User: The target is a halobacterial output domain-containing protein from Natrialbaceae, possibly just one domain of it.

Target sequence: MSYPVREARQRIQTAHRPTIAAINDCAIQVAAPWDTARTTNPDAVVGPFRDALEERGLLETLASLLVDVVEALDYECQGSPVPAPPYVIVTSRGPMVRATIDPGRLVIRFDAFEVLRDSDPERSPTYHRCDGVTVDVSLE

Starting minibinder, 71 residues: MSEKEKVIEEIKELKEWLSKSKWSKKLLKIIEKYLNSKNKTLESSKKIVEKIYEELLDEEEIEKEKKKKKN

This is the structural model for those sequences.
Amino acid sequence: MSYPVREARQRIQTAHRPTIAAINDCAIQVAAPWDTARTTNPDAVVGPFRDALEERGLLETLASLLVDVVEALDYECQGSPVPAPPYVIVTSRGPMVRATIDPGRLVIRFDAFEVLRDSDPERSPTYHRCDGVTVDVSLE
Amino acid sequence: MSEKEKVIEEIKELKEWLSKSKWSKKLLKIIEKYLNSKNKTLESSKKIVEKIYEELLDEEEIEKEKKKKKN
Repeated sequence: MSYPVREARQRIQTAHRPTIAAINDCAIQVAAPWDTARTTNPDAVVGPFRDALEERGLLETLASLLVDVVEALDYECQGSPVPAPPYVIVTSRGPMVRATIDPGRLVIRFDAFEVLRDSDPERSPTYHRCDGVTVDVSLE
Repeated sequence: MSEKEKVIEEIKELKEWLSKSKWSKKLLKIIEKYLNSKNKTLESSKKIVEKIYEELLDEEEIEKEKKKKKN
């Protein structure tokens, strides 16, 4: 197991728990008009999620979180992270942050939705709101 | 280097990384189509990065399901 991945996850879960909770609140807001915890309409997911995150200043918060985590690992961020690609990216599963550091490409995902696909590649997937936000850290 | 050029460089790095791995040719075609296009803007490059990561996550889920069915 990579020590930077473990340390980054621990930093996020100890120092950034309010950010995790705020992302979950955004996901609840996004799913509220769906009538269930599911939708097959992709226009009801990423756009509204980005809007909800922006409304709460969370994209800026995530750019700052990225810097905090990298510095807590005793590395330097290349460049100055801004609340936009390629540093902060909003996906249908949740926001993610990315930085290049010495050991590789650090990627942190905040997964608030699942995407369920059937065998027909032409059909839209089903988007399902998770019961909470899962933090996934990788170093590539 | 401009902000647009930085984003385009990330797209090229993703292409190189994906071309060395098991990822589908669909994702590589999306990236190559964008890189060969005319009139690239900062906004279009940011949107392409978002699309690349969306497709990457889709392919990760497909691969995860295949491993479950094998076991």

How does this design sit on the target?

Model: Mainly through its third helix. Binder Lys46, Val49, Tyr53 and Leu57 lie across a surface that includes target Pro85, Ile89, Thr91 and Met96. Around them, binder Glu50, Glu54, Asp58 and Glu60 form salt bridges with target arginines. From the first helix, Glu10 pairs with target Arg98 and Arg105, Glu13 also reaches Arg105, and Trp17 rests against target Glu140. All structures and binding outcomes here are computed predictions, not measurements.

User: What does the first step, Glu54→Lys, do?

Model: The modelled interface deteriorates. In the third helix, Glu54 hydrogen-bonds to target Ser92, including its backbone, and pairs with target Arg93. Lysine reverses the charge, probably forfeiting that arrangement, and the binder can no longer be placed reliably.

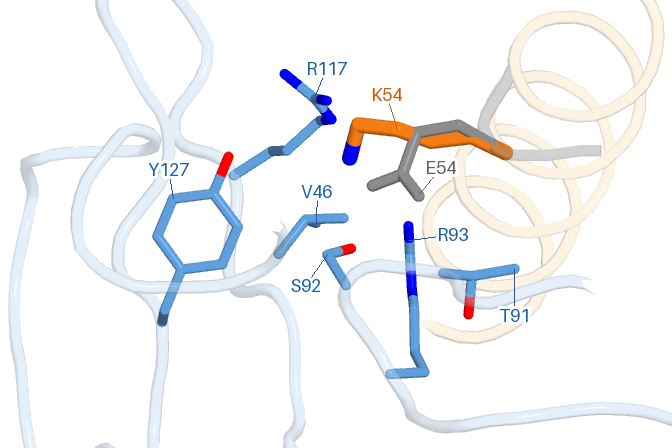
Glu54→Lys laid onto the earlier pose near target Ser92 and Arg93, with the old side chain gray, the new one orange and target residues blue. Each close-up shows one of several predicted models, with close polar atoms joined by dashes; the text counts only contacts that most of the models share.

User: And Lys20→Arg?

Model: The design is about as likely to bind, by the model. This first-helix position stays positive, and neither side chain keeps any hold on the target.

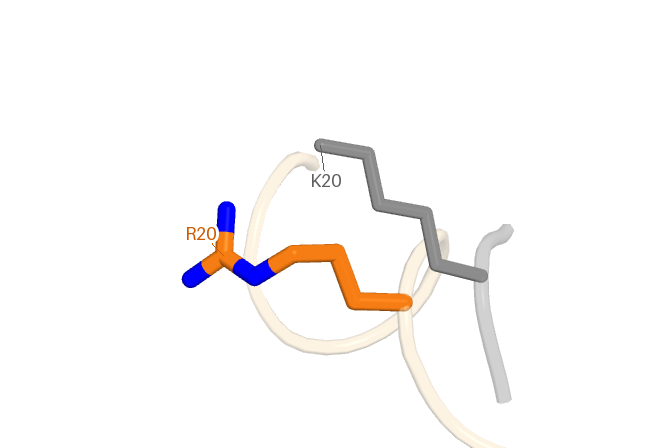
Lys20→Arg, with no target residue near enough to draw.

User: What about Glu54→Ile?

Model: By the model, this variant is less likely to bind, and its placement is uncertain. Isoleucine's hydrocarbon side chain cannot replace the polar bonds to target Ser92 and Arg93, suggesting that losing them is costly even without a charge reversal.

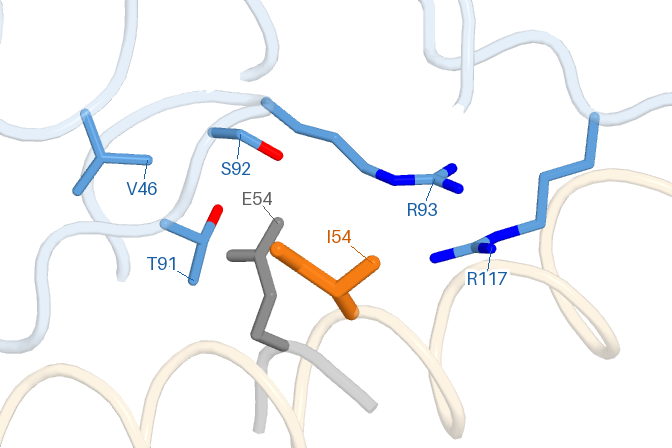
Glu54→Ile beside target Thr91, Ser92 and Arg93.

User: How does Glu50→Lys fare?

Model: It makes the modelled interface deteriorate. Binder Glu50, in the third helix, pairs with target Arg50 and lies against target Pro85 and Ile89. With lysine, the binder sits differently and this position has no lasting partner. Repulsion from the arginine is a plausible cause.

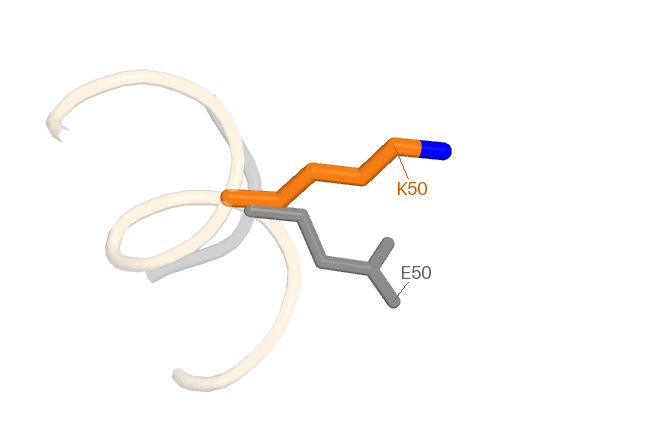
Glu50→Lys with the old binder laid onto the new pose and no target residue close enough to show.

User: What happens with Trp23→Leu?

Model: The modelled interface is essentially unchanged. Neither residue engages the target consistently from this loop, so the large ring appears dispensable.

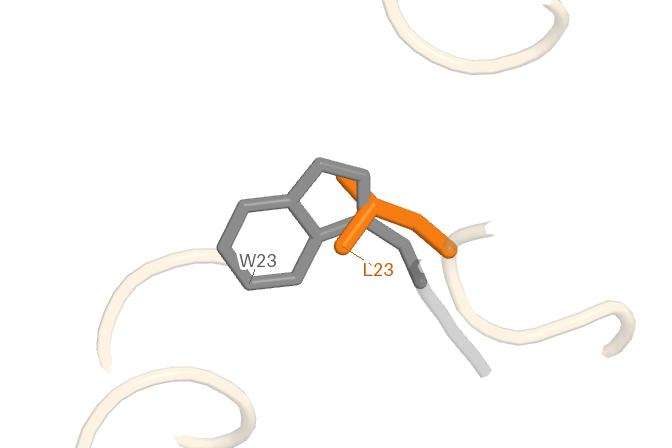
Trp23→Leu, with no target residue in drawing range.

User: And the mutation Leu14→Trp?

Model: Binding becomes less likely, by the model. Leu14, in the first helix, only grazes target Arg105, and the variant has no dependable pose. So faint a contact explains little, though the bulky ring might disturb the binder's own packing.

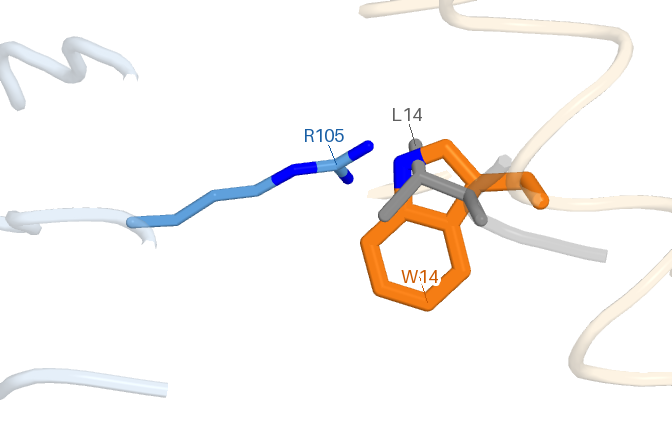
Leu14→Trp near target Arg105.

User: What does Glu3→Gln do?

Model: The modelled interface holds about level. At the start of the first helix, glutamate brushes target Val82, and glutamine brushes both that residue and target Tyr87. The charge seems to matter little here.

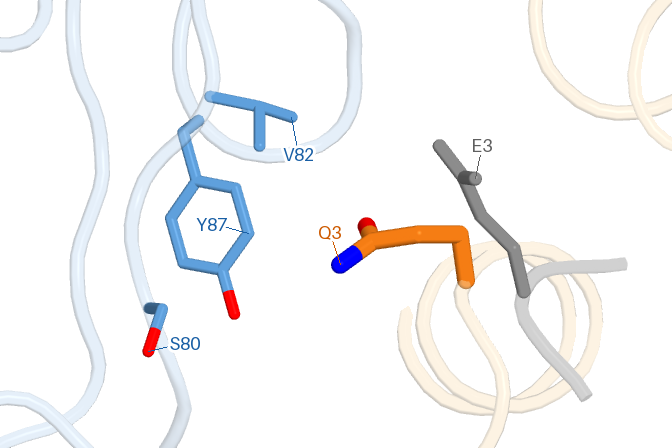
Glu3→Gln with target Ser80, Val82 and Tyr87.

User: How about Asp58→Trp?

Model: This design is less likely to bind, by the model. From the third helix, Asp58 forms salt bridges with target Arg93 and Arg117. Tryptophan is large and neutral, and losing the charge pairing may be why the prediction cannot settle on a pose.

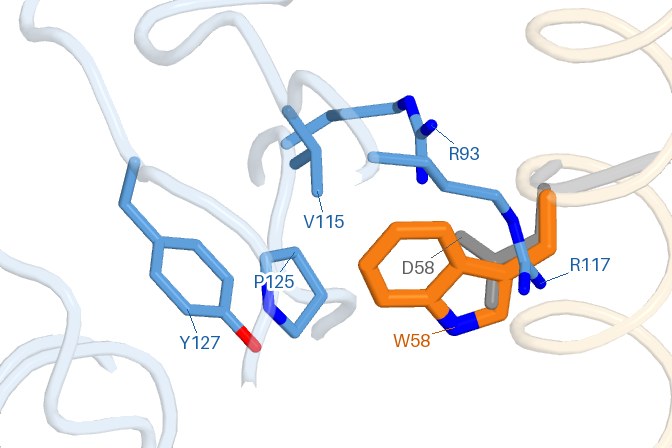
Asp58→Trp among target Arg93, Val115 and Arg117.

User: What comes of Leu57→Asn?

Model: The modelled interface deteriorates. Leu57, in the third helix, nestles against target Thr91, Arg93 and Arg109, while its backbone hydrogen-bonds to Arg93. With asparagine, the binder's position is doubtful. Arginines have hydrocarbon stems as well as charged tips, and a polar amide probably covers these less well than leucine.

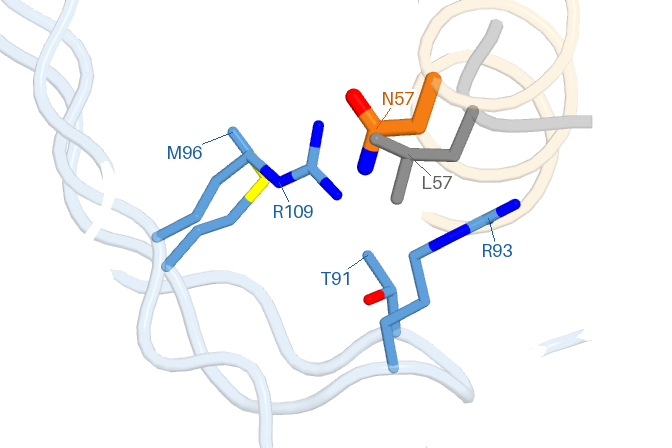
Leu57→Asn with target Thr91, Arg93, Met96 and Arg109.

User: And Glu54→Gln?

Model: The binder is far less likely to bind, by the model, and no trustworthy pose emerges. Glutamine has nearly glutamate's shape and can still hydrogen-bond, but lacks its charge. This suggests that the site at target Ser92 and Arg93 needs the carboxylate itself, though the contacts do not explain why the drop is larger than with lysine.

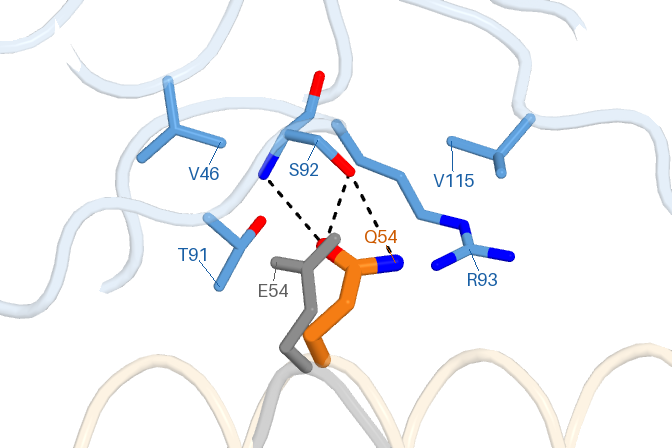
Glu54→Gln beside target Thr91, Ser92 and Arg93.

User: What about Glu55→Lys?

Model: Predicted binding stays about the same. Unlike its third-helix neighbor Glu54, this position has no regular target partner, with either charge. Binder Tyr53 gains a hydrogen bond to target Arg105, without evident benefit.

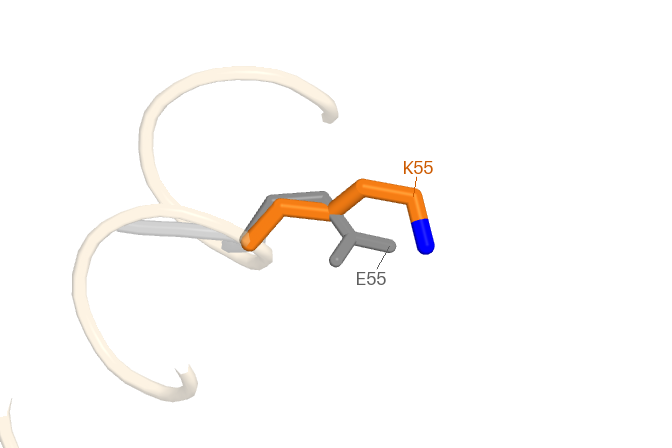
Glu55→Lys, with no target residue near enough to appear.

User: How does Glu3→Asn turn out?

Model: It leaves the modelled interface much as it is. The shorter side chain gives up the glancing contact with target Val82, and binder Tyr53 again hydrogen-bonds to target Arg105. As with glutamine, position 3 looks tolerant.

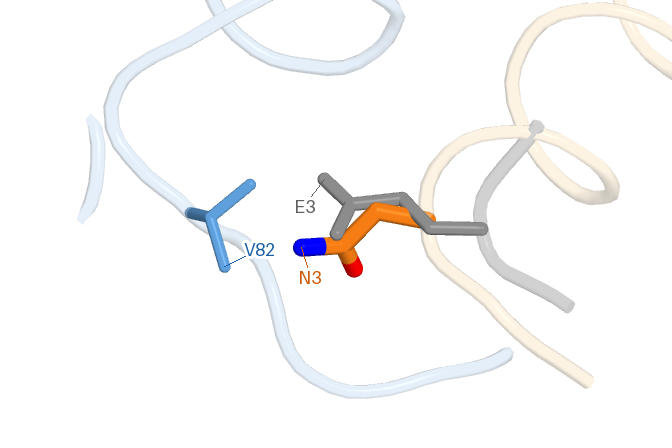
Glu3→Asn near target Val82.

User: And Tyr34→Phe?

Model: By the model, binding is about equally likely. The mutation removes a hydroxyl in the second helix, where neither ring maintains contact with the target. Elsewhere, binder Tyr53 picks up a hydrogen bond to target Arg98.

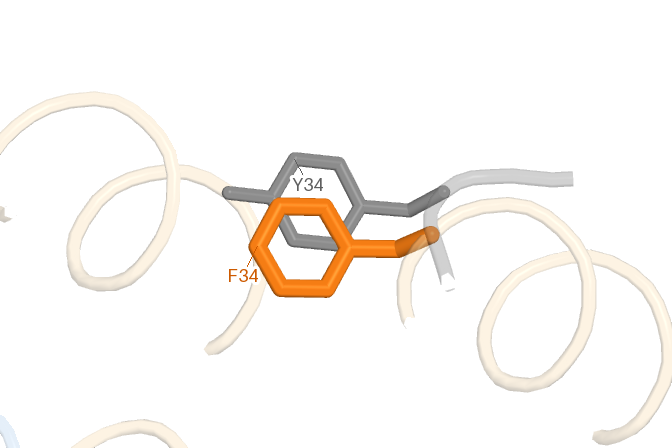
Tyr34→Phe, with no target residue close enough to draw.

User: What does Asp58→Tyr do?

Model: The modelled interface deteriorates, and the pose becomes unreliable. Like tryptophan, tyrosine puts a neutral ring where an acid pairs with target Arg93 and Arg117, probably at the same cost. The starting design is still the running best.

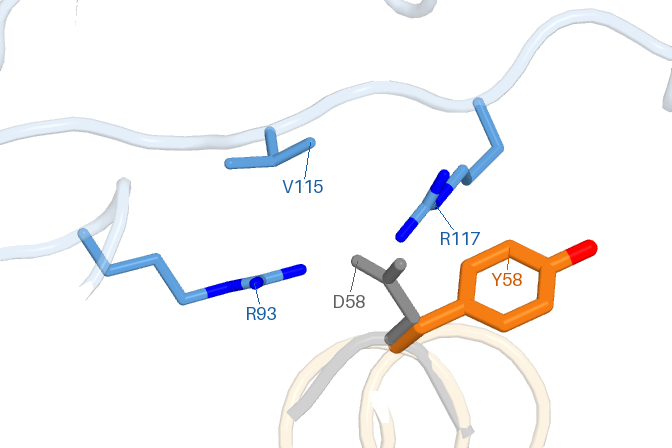
Asp58→Tyr with target Arg93, Val115 and Arg117.

User: What about the step Glu9→Lys?

Model: The design is more likely to bind, by the model, and becomes the running best. Neither residue at this first-helix position has a persistent target contact. Binder Tyr53 gains a hydrogen bond to target Arg98, but that also appears with Tyr34→Phe to no advantage, so the contacts leave the gain unexplained.

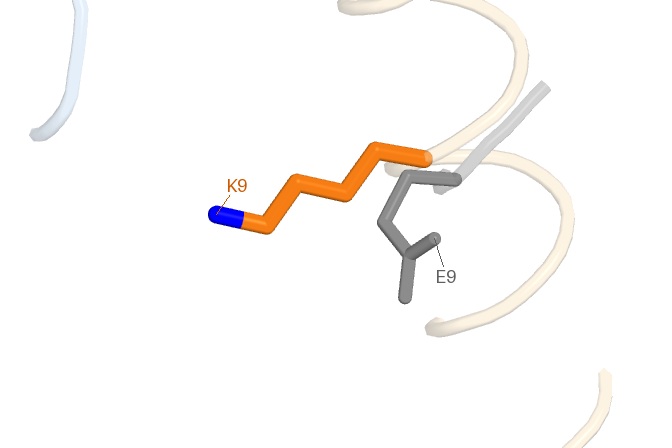
Glu9→Lys, with no target residue within drawing distance.

User: With Lys9 carried forward, how does Asp58→Glu fare?

Model: The modelled interface improves, and Glu58 joins the running best. One carbon longer, glutamate keeps the salt bridges to target Arg93 and Arg117, and binder Glu61 now pairs with both too. Binder Leu57 gains contact with target Met96 while losing its backbone hydrogen bond to target Arg93. The extra reach may let this end of the helix settle more favorably against the arginines.

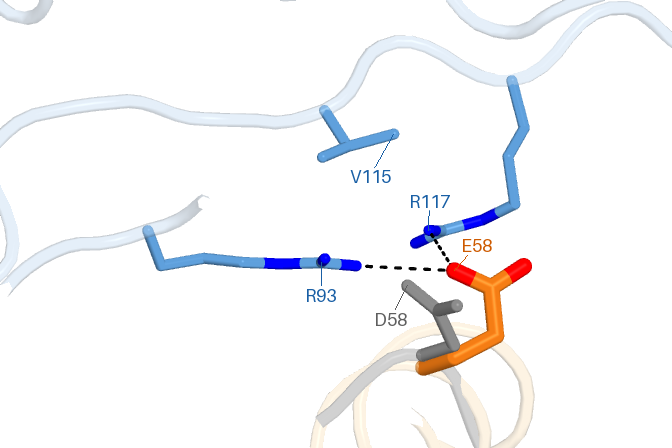
Asp58→Glu beside target Arg93, Val115 and Arg117.

User: And Glu58→Trp on that design?

Model: The modelled interface deteriorates sharply, so Glu58 stays. Tryptophan lies against target Val115, Arg117 and Pro125, but the position's salt bridges vanish. Also lost are binder Glu61's pairing with target Arg117, binder Leu57's contact with target Met96, and a hydrogen bond from binder Tyr53 to target Glu140. Binder Glu10 gains packing against target Arg98, yet added surface contact apparently cannot replace the charged network.

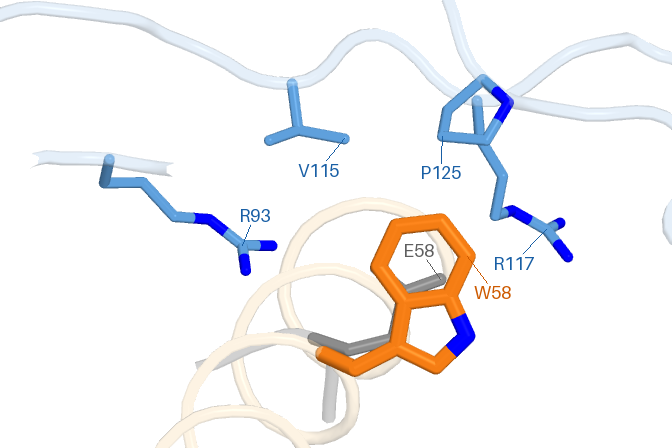
Glu58→Trp among target Arg93, Val115, Arg117 and Pro125.

User: What happens with Lys46→Gln?

Model: By the model, the binder is more likely to bind, making this the running best. Early in the third helix, lysine simply leans on target Pro85. Glutamine keeps that contact and adds a hydrogen bond to the proline's backbone, a plausible source of the gain. Removing a positive charge opposite an arginine-rich surface may also help.

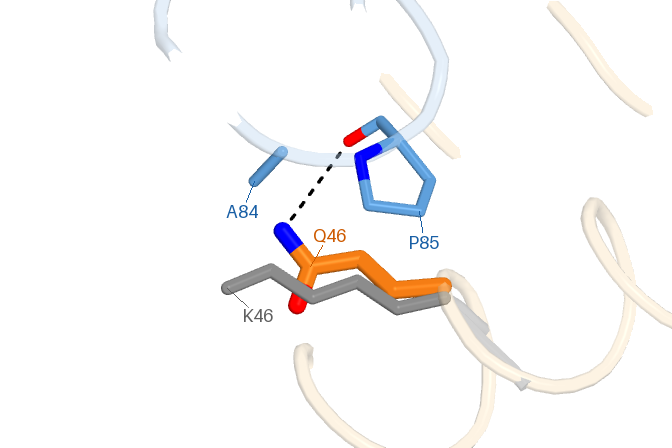
Lys46→Gln next to target Ala84 and Pro85.

User: Which design is best overall?

Model: The one carrying Glu9→Lys, Asp58→Glu and Lys46→Gln. It is far more likely to bind than the start, by the model, and its interface is predicted with confidence.

Final sequence: MSEKEKVIKEIKELKEWLSKSKWSKKLLKIIEKYLNSKNKTLESSQKIVEKIYEELLEEEEIEKEKKKKKN

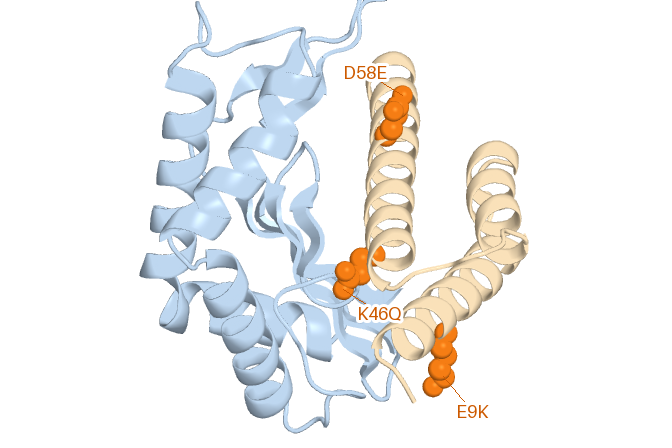
The whole final complex, with the target pale blue, the binder pale orange, and binder Lys9, Gln46 and Glu58 as orange spheres.

User: So what does this target want from a binder?

Model: The predictions favor a helix with a nonpolar center bordered by acids. In the center, binder Val49 covers target Pro85, Pro86 and Ile89. Binder Tyr53 rests on target Ile89 and Met96 and hydrogen-bonds to target Arg98 and Glu140, while binder Leu57 fits among target Thr91, Arg93, Met96 and Arg109. Of these three, only Leu57 is tested by mutation.

Among the acids, the predictions favor glutamate at binder position 50 for target Arg50, at 54 for target Ser92 and Arg93, and at 58 for target Arg117. Binder Glu10, Glu13, Glu60 and Glu61 add further salt bridges, though their importance is untested. Glutamine is favored at binder position 46, where it reaches the target backbone, and lysine at 9 for reasons that remain unclear. Binder positions 3, 20, 23, 34 and 55 tolerate the changes tried.

The changes to avoid in the binder, by these predictions, are a positive charge at 50, a polar residue like asparagine at 57, tryptophan at 14, aromatic rings at 58, and loss of the acid at 54, even to glutamine.